Nanobody design against an enamine/imine deaminase

The target is an enamine/imine deaminase from Alphaproteobacteria, and the sequence used may be one domain of it.

Target sequence: MSDITRIATGQRMSQAVVHGSTIYLAGQVGTPGTSVTEQTQEILDKVDSLLEQTGSDKTRILSATIWMASMDDFADMNAVWDAWVPEGHAPARATGESALATPKHLVEVIIIAAKA

The binder is a 119-residue nanobody (VHH), numbered sequentially along its chain.

Starting sequence: QVQLVESGGGLVQAGGSLRLSCAASGSISSIAFMGWYRQAPGKQRELVAAILSDGDTNYADSVKGRFTISRDNAKNTVYLQMNSLKPGDTAVYYCNLLDIKDDFLSIYWGQGTQVTVSS

This is the structural model for those sequences.
């Protein structure tokens, strides 16, 4: 029996993959054309829902990789992130600049978490 | 866009039952999750129950054995049967839906329905 569970699987990707006690979320993006603040909040709301509905939560995030279309937006993204991250439970985080799927996507967040 | 309409909340005495409904309408593509969250005043929102696209369910420990989530796929409606209610179940209950179109995940929330459990 496979110990891999795939959730919301399309032809190219799954929104979440669970292997053992580890959850891998697909990279999350916001609504293109909104501000980086709005995109980041939308992304973190999606991350909360995906983790909670798969048996986890944001206190159990292991790794966060953040791709920014421009590092000029770093402070605005961090303002949203810092308000969201639970005290004492910050994940291992890396942030860098990368072209995203379209020019109007400003931020993408890639989460690995531990299942509860 | 997608609209979520909750119903079935109200005031009930401890030990009683309520059934919440959430009907989804609009341009729904492929529902990944539907679920119920709750938020009491001054507290963080918490997941109560979720039903995944394959029918698997997930429950908060505090409601296991008392609450049951179910879904009518023909009506795009999710239900929460709440039995053996306790004062600690008092909260605004929110319906949540995650929809997928072209690998893009969209999140939708209802406006909430109040559940009050008196002792």
């Amino acid at each position: 029996m496979s110990d891999i569970t795939r959730i919301a699987t399309g032809q190219r990707m799954s929104q979440a993959v669970v292997h053992g006690s580890t959850i891998y979320l697909a990279g999350q993006v916001g609504t293109p054309g909104t501000s980086v603040t709005e995109q980041t909040q939308e992304i973190l709301d999606k991350v909360d829902s995906l983790l909670e509905q798969t048996g986890s939560d944001k206190t159990r995030i292991l790794s966060a990789t953040i791709w920014m279309a421009s590092m000029d937006d770093f402070a605005d993204m961090n303002a949203v992130w810092d308000a969201w991250v639970p005290e004492g439970h910050a994940p291992a985080r890396a942030t860098g600049e990368s072209a995203l799927a379209t020019p109007k996507h400003l931020v993408e967040v890639i989460i690995i978490a531990a299942k509860a | 866009q997608v609209q979520l309409v909750e119903s079935g909340g109200g005031l009930v005495q401890a030990g009683g039952s309520l059934r919440l409904s959430c009907a989804a309408s609009g341009s729904i593509s492929s529902i990944a999750f539907m679920g119920w969250y709750r938020q009491a005043p001054g507290k963080q929102r918490e997941l109560v129950a979720a039903i995944l696209s394959d029918g698997d369910t997930n429950y908060a420990d505090s409601v296991k054995g008392r609450f049951t989530i179910s879904r009518d796929n023909a009506k795009n409606t999710v239900y929460l049967q709440m039995n053996s209610l306790k004062p600690g179940d008092t909260a605004v209950y929110y319906c949540n839906l995650l929809d997928i179109k072209d690998d893009f995940l969209s999140i939708y929330w209802g406006q909430g329905t109040q559940v009050t459990v008196s002792s």

The site centers on a target helix that presents Asp45, Lys46, Ser49, Leu50, Glu52, Gln53 and Thr54. It extends to the strand residues Ile7 and Gln15 and the loop residues Ala8, Met13, Val29 and Gly30. All structures and binding changes here are computed predictions, and none is confirmed by measurement. Each step mutates the incumbent, meaning the best design so far, and is judged against it.

Step 1. The predicted effect of A50K on binding is strongly unfavorable. In the incumbent, Ala50 of CDR2 rests against the target's Gln53. With lysine there, the complex cannot be modelled reliably. A long, charged side chain probably has no room where a methyl group already reaches the helix.

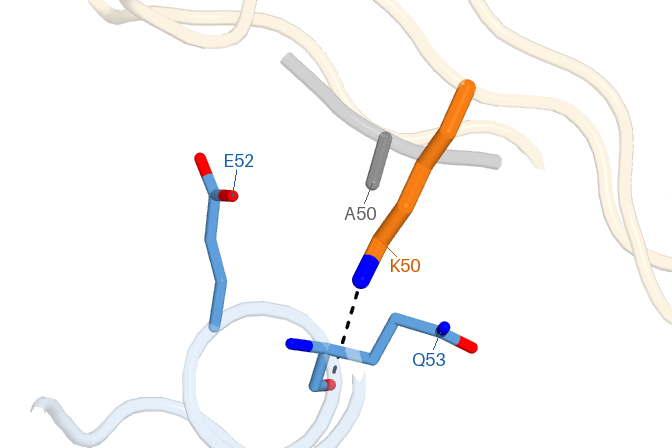
A50K beside target Glu52 and Gln53, with the old side chain in gray, the new one in orange and target residues in blue. In every panel, a dashed line is a polar contact in that particular model; only those that persist from model to model count as bonds in the text.

Step 2. Should I107F be made, recognition of the target is expected to deteriorate sharply. Ile107 in CDR3 lies against the target's Asp45 and Lys46, charged residues whose carbon stems can still support nonpolar packing. The phenylalanine variant has no dependable docked structure, perhaps because a rigid ring fits poorly against those stems.

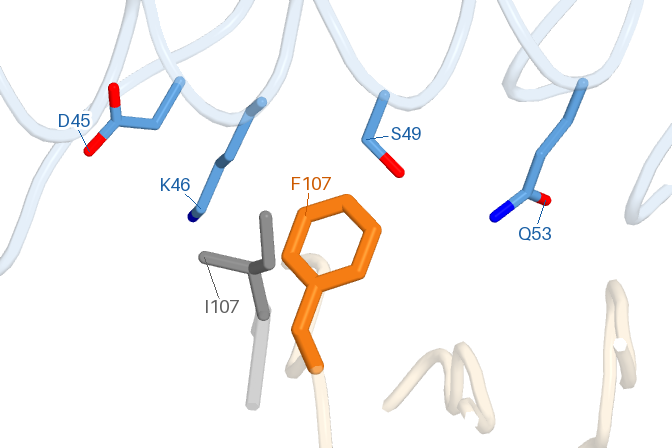
I107F with target Asp45, Lys46, Ser49 and Gln53.

Step 3. Adding A50Q to the binder should make binding much weaker, according to the prediction. Glutamine could in principle hydrogen-bond with the target's Gln53, which Ala50 touches, but no credible complex emerges. Since a neutral side chain fares as badly as lysine, size is the likelier problem.

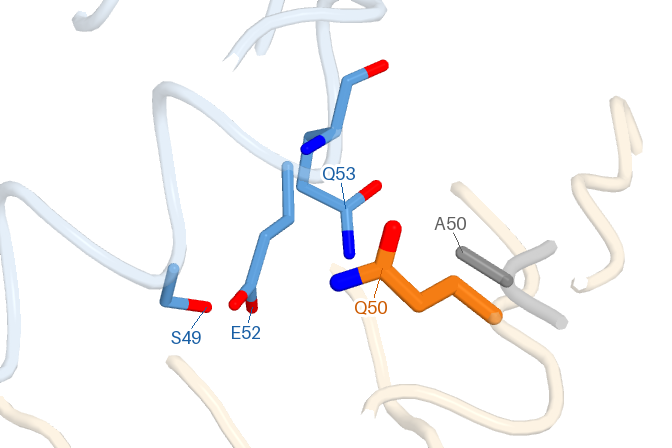
A50Q with target Ser49, Glu52 and Gln53.

Step 4. L105H gives a far worse predicted binder. Leu105 in CDR3 nestles among the target's Gln15, Lys46 and Leu50, and its backbone hydrogen-bonds to Lys46. With histidine, the binder's placement becomes uncertain. A flat, polar ring is presumably a poor substitute for a branched aliphatic group next to the target's Leu50.

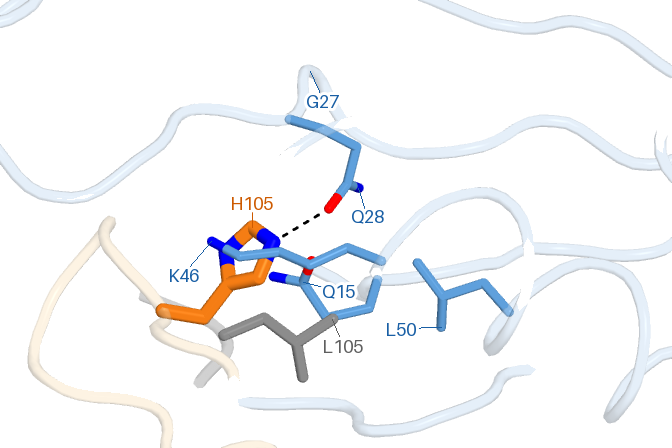
L105H with target Gln15, Gln28, Lys46 and Leu50.

Step 5. For I107H, the computed effect is highly unfavorable for binding. Histidine might seem a natural partner for the target's Asp45, yet replacing Ile107, which contacts Asp45 and Lys46, leaves no trustworthy binding mode. Polar and nonpolar rings both lose here, which points to shape more than polarity.

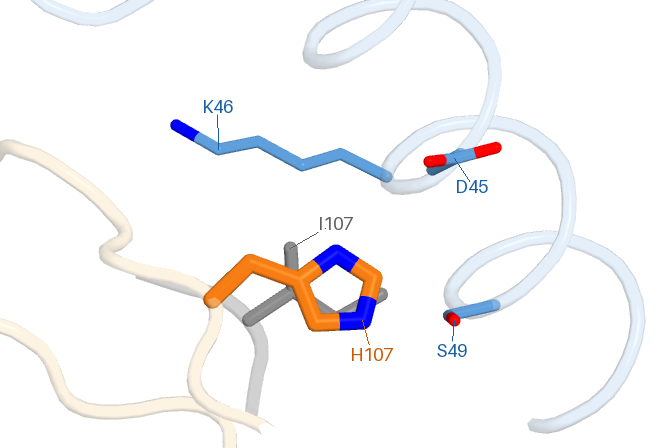
I107H with target Asp45, Lys46 and Ser49.

Step 6. The modelled effect of L105F on binding is very unfavorable. Phenylalanine keeps the hydrophobic character of Leu105, but the model no longer settles on a complex. The space between the target's Gln15, Lys46 and Leu50 seems to suit leucine's shape, and a ring may displace the binder backbone that bonds to Lys46.

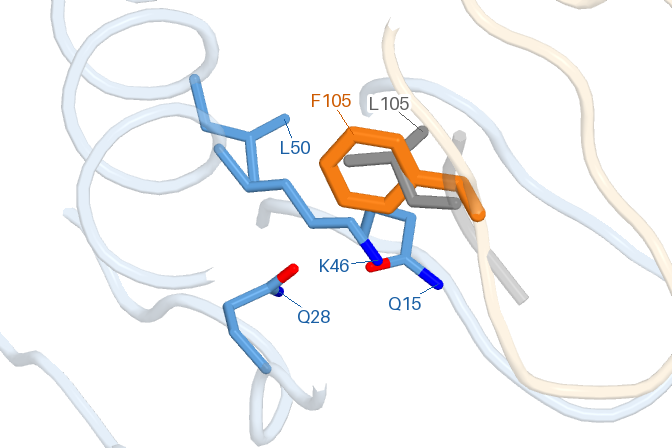
L105F with target Gln15, Gln28, Lys46 and Leu50.

Step 7. With F33Y, recognition of the target is predicted to deteriorate severely. Phe33 in CDR1 bridges strand and helix, touching the target's Ile7, Leu50, Gln53 and Thr54. One added hydroxyl is enough to leave the docking unresolved. The ring tip probably sits somewhere too tight or too nonpolar for it.

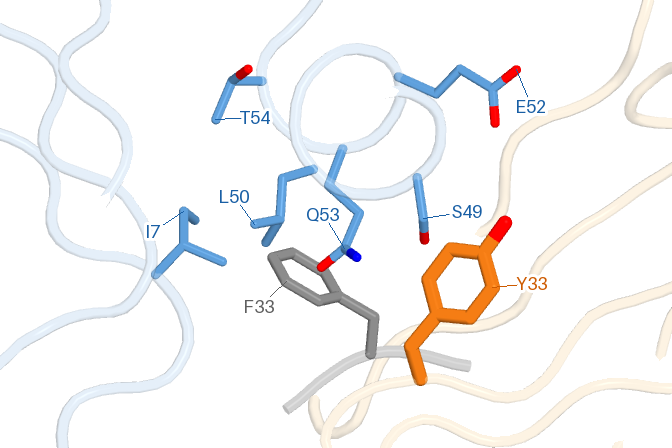
F33Y with target Ile7, Leu50, Gln53 and Thr54.

Step 8. Adding F33E is expected to make binding far weaker. The binder gives up the ring that covers the target's Ile7 and Leu50, and no reliable complex is found. Burying a carboxylate against such hydrocarbon side chains would mean stripping its water with little in return.

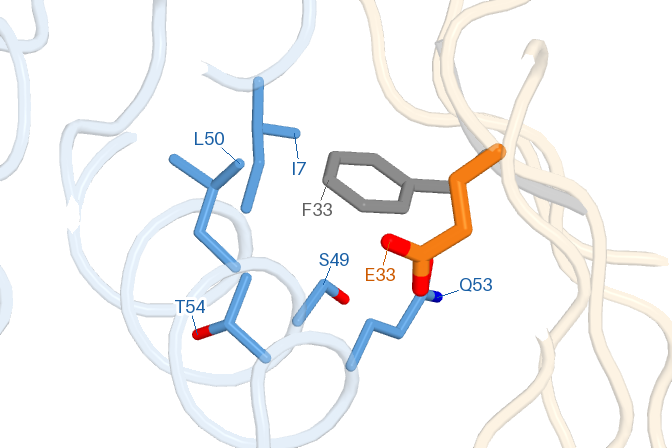
F33E laid onto the incumbent's pose, with target Ile7, Leu50, Gln53 and Thr54.

Step 9. M34L makes a worse binder in the model. Met34 in CDR1 only grazes the target's Gln53, and Leu34 has no consistent contact. The binder's Tyr37 and Asn96 gain hydrogen bonds to the target's Ser49, but neighboring Phe33 loses its hold on Ile7, Leu50 and Thr54. Position 34 usually faces the nanobody core, so leucine may act indirectly by shifting CDR1, at a cost the new bonds do not repay.

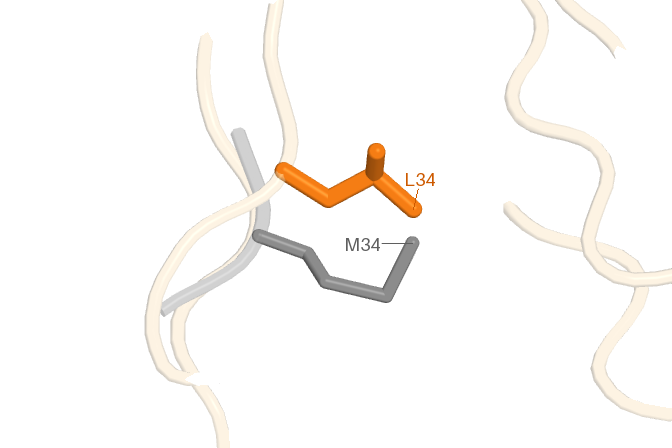
M34L, with no target residue close enough to be drawn.

Step 10. For D103I, the predicted effect is strongly unfavorable for binding. Asp103 in CDR3 leans on the target's Met13 and hydrogen-bonds through its backbone to Gln15. Isoleucine looks like a reasonable match for methionine, but the variant has no convincing bound structure. Aspartate often stabilizes turns, and a β-branched replacement may disturb the loop shape behind that backbone bond.

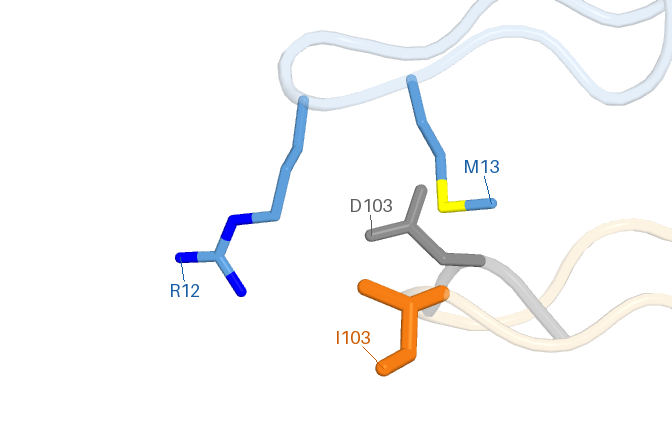
D103I with target Arg12 and Met13.

Step 11. The computed effect of F33R on binding is severely unfavorable. Arginine puts a long, charged group where Phe33 meets the target's Ile7 and Leu50, and the binder can no longer be placed with confidence. Together with the tyrosine and glutamate results, this suggests that the patch needs a fully nonpolar partner.

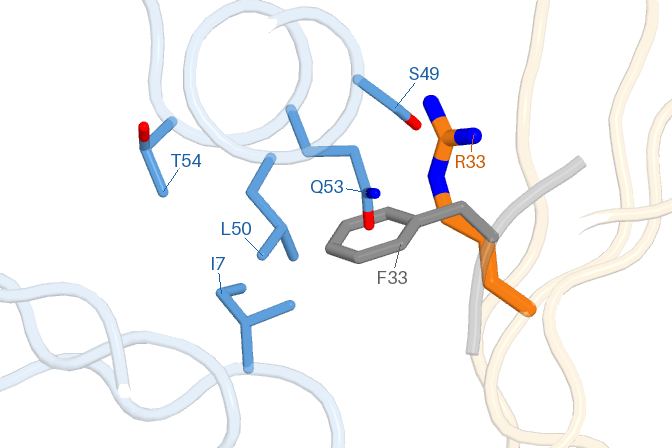
F33R with target Ile7, Leu50, Gln53 and Thr54.

Step 12. Should N58Y be made, recognition is expected to deteriorate greatly. Asn58 in CDR2 hydrogen-bonds to the backbone of the target's Gln53, near the end of the helix. The tyrosine variant yields no dependable complex. Its much longer side chain is unlikely to reproduce the bond made by a short amide.

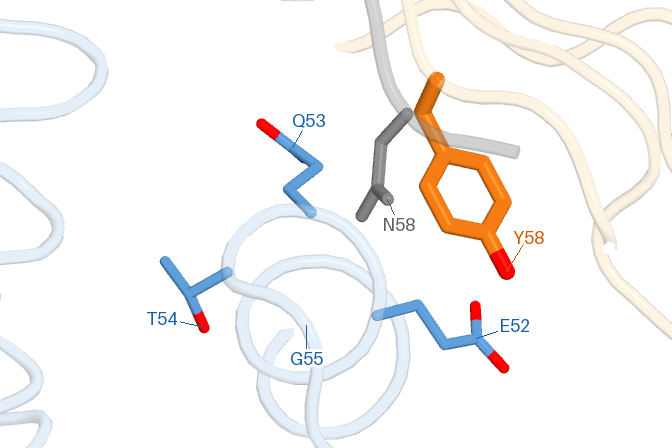
N58Y with target Glu52, Gln53, Thr54 and Gly55.

Step 13. Adding I107L to the binder should make binding tighter, by prediction. Leu107 lies against the target's Asp45 and Lys46 just as isoleucine does, while the binder's Asn96 gains a hydrogen bond to Ser49. Moving the branch point one carbon outward may let CDR3 settle better on the helix, without the rigid bulk of a ring. I107L joins the incumbent.

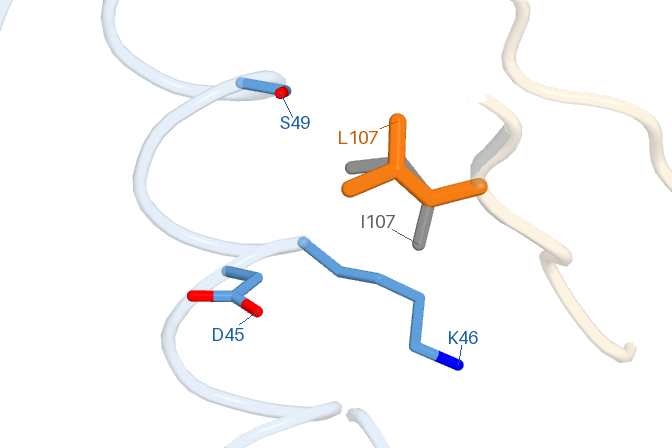
I107L with target Asp45, Lys46 and Ser49.

Step 14. L105F, now on the Leu107 background, gives a far worse predicted binder. Here Leu105 contacts the target's Gln15 and Leu50 and keeps its backbone bond to Lys46. Phenylalanine again leaves the binding mode undefined, so the nearby mutation does not appear to make room for a ring.

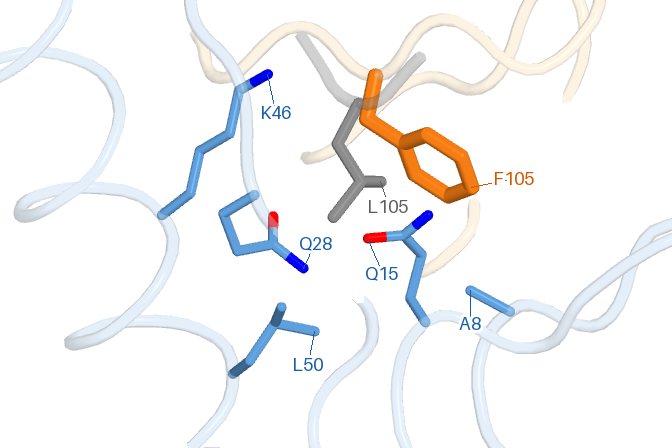
L105F on the Leu107 background, with target Gln15, Gln28, Lys46 and Leu50.

Step 15. For L52H, the modelled effect is roughly neutral for binding. Leu52 in CDR2 touches the target's Ile7. Histidine keeps that contact and adds a hydrogen bond to the backbone of Gln53. The bond may simply offset the cost of partly burying a polar group. The incumbent keeps Leu52.

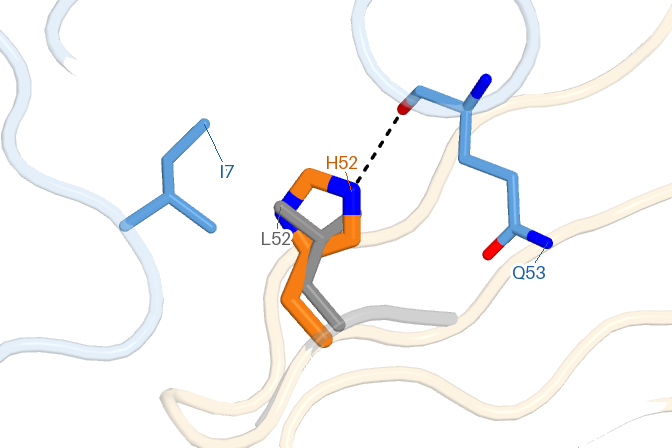
L52H with target Ile7 and Gln53.

Step 16. The predicted effect of I100N on binding is favorable. Ile100 in CDR3 rests on the target's Ala8 and Gln15, whereas Asn100 trades that packing for a hydrogen bond to Gln15. Elsewhere, the binder's Leu47 loses contact with Gln53. An amide can both donate and accept hydrogen bonds, so it plausibly suits this glutamine better than a hydrocarbon does. I100N is carried forward alongside I107L.

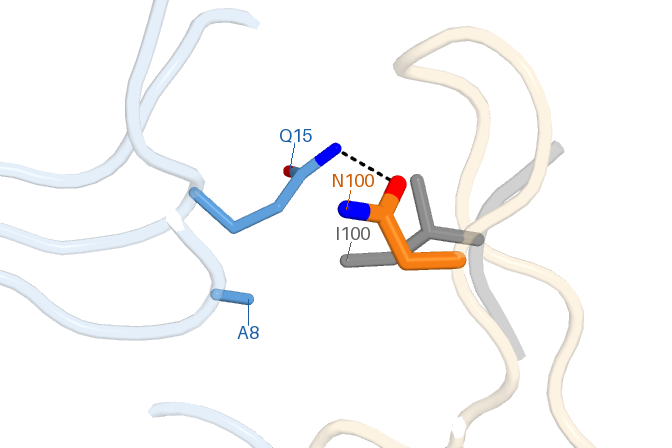
I100N with target Ala8 and Gln15.

Step 17. With L52F, recognition of the target is predicted to deteriorate markedly. The contact between Leu52 and the target's Ile7 disappears, and Phe52 merely brushes Gln53. The binder's Phe33 also comes away from Leu50. Histidine is tolerated here, so a ring as such is probably not the trouble. Phenylalanine is larger, cannot form histidine's hydrogen bond, and may unsettle Phe33.

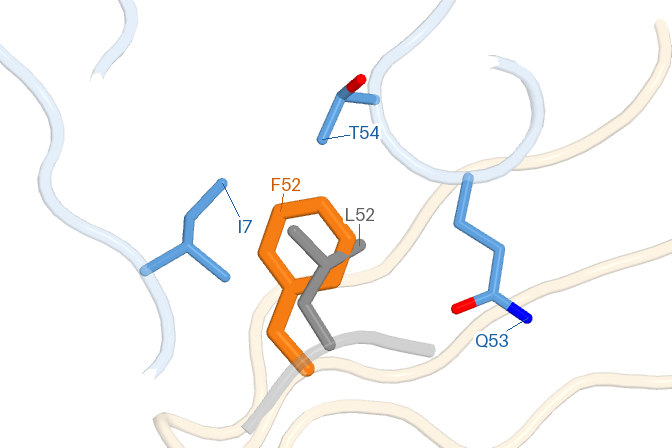
L52F with target Ile7, Gln53 and Thr54.

Step 18. Adding M34S is expected to make binding tighter. Where Met34 scarcely reaches the target's Gln53, Ser34 hydrogen-bonds to it through its backbone. On the binder's framework, Tyr37 also gains a bond to Gln53 while losing its packing on Glu52, and Leu47 regains contact with Gln53. Phe33 now reaches the target's Gln15. Because the new bond at position 34 comes from the main chain, the small side chain probably helps by letting CDR1 shift in a way that methionine and leucine do not. M34S is kept.

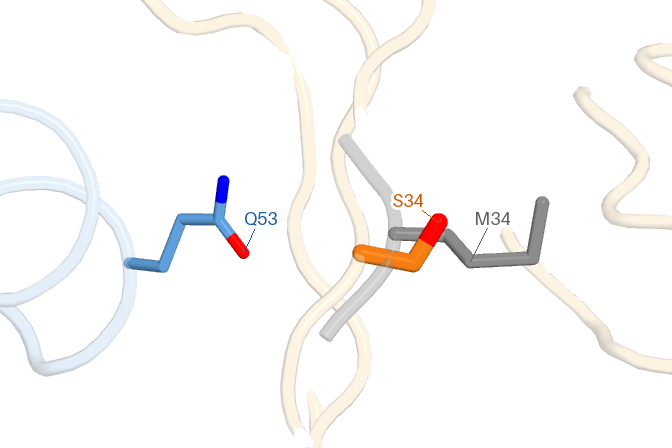
M34S with target Gln53.

The best design overall combines M34S, I100N and I107L. It is predicted to bind far better than the starting nanobody, and its interface is modelled with confidence.

Final sequence: QVQLVESGGGLVQAGGSLRLSCAASGSISSIAFSGWYRQAPGKQRELVAAILSDGDTNYADSVKGRFTISRDNAKNTVYLQMNSLKPGDTAVYYCNLLDNKDDFLSLYWGQGTQVTVSS

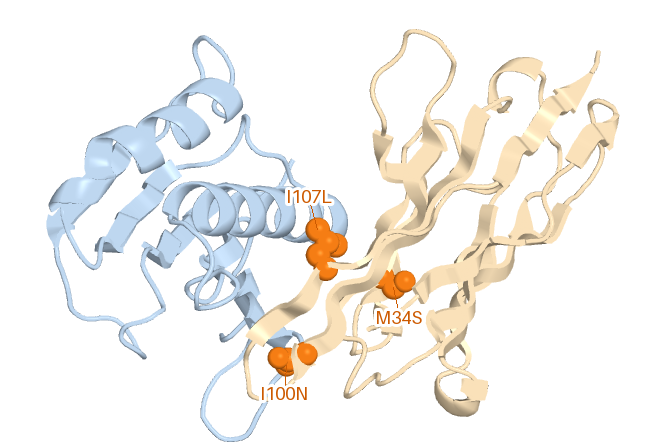
The whole final complex, with the target in pale blue, the binder in pale orange and the side chains that differ from the start as orange spheres.

The predictions favor a binder that surrounds the target's Gln53 with hydrogen bonds and covers the nonpolar patch beside it. The binder's Tyr37, Asn96 and Ser34 backbone all bond to Gln53, Asn58 bonds to its main chain, and Ala50 fits closely against it. Tyr37 and Asn96 also bond to the target's Glu52 and Ser49, although neither binder position is tested by mutation. Small residues are preferred at binder positions 34 and 50, and a short amide at 58.

For the patch formed by the target's Ile7, Ala16 and Leu50, the models favor phenylalanine at binder position 33, supported by leucine or histidine at 52. In CDR3 they favor leucine at 105 and 107 along the helix, asparagine at 100 facing the target's Gln15, and aspartate at 103, whose backbone bonds to the same glutamine.

The predictions argue against a hydroxyl or a charge at binder position 33, long side chains at 50, and rings at 58, 105 or 107. They also disfavor leucine at 34, phenylalanine at 52 and isoleucine at 103. Across this site, close fit and well-placed polar groups appear to matter more than added bulk.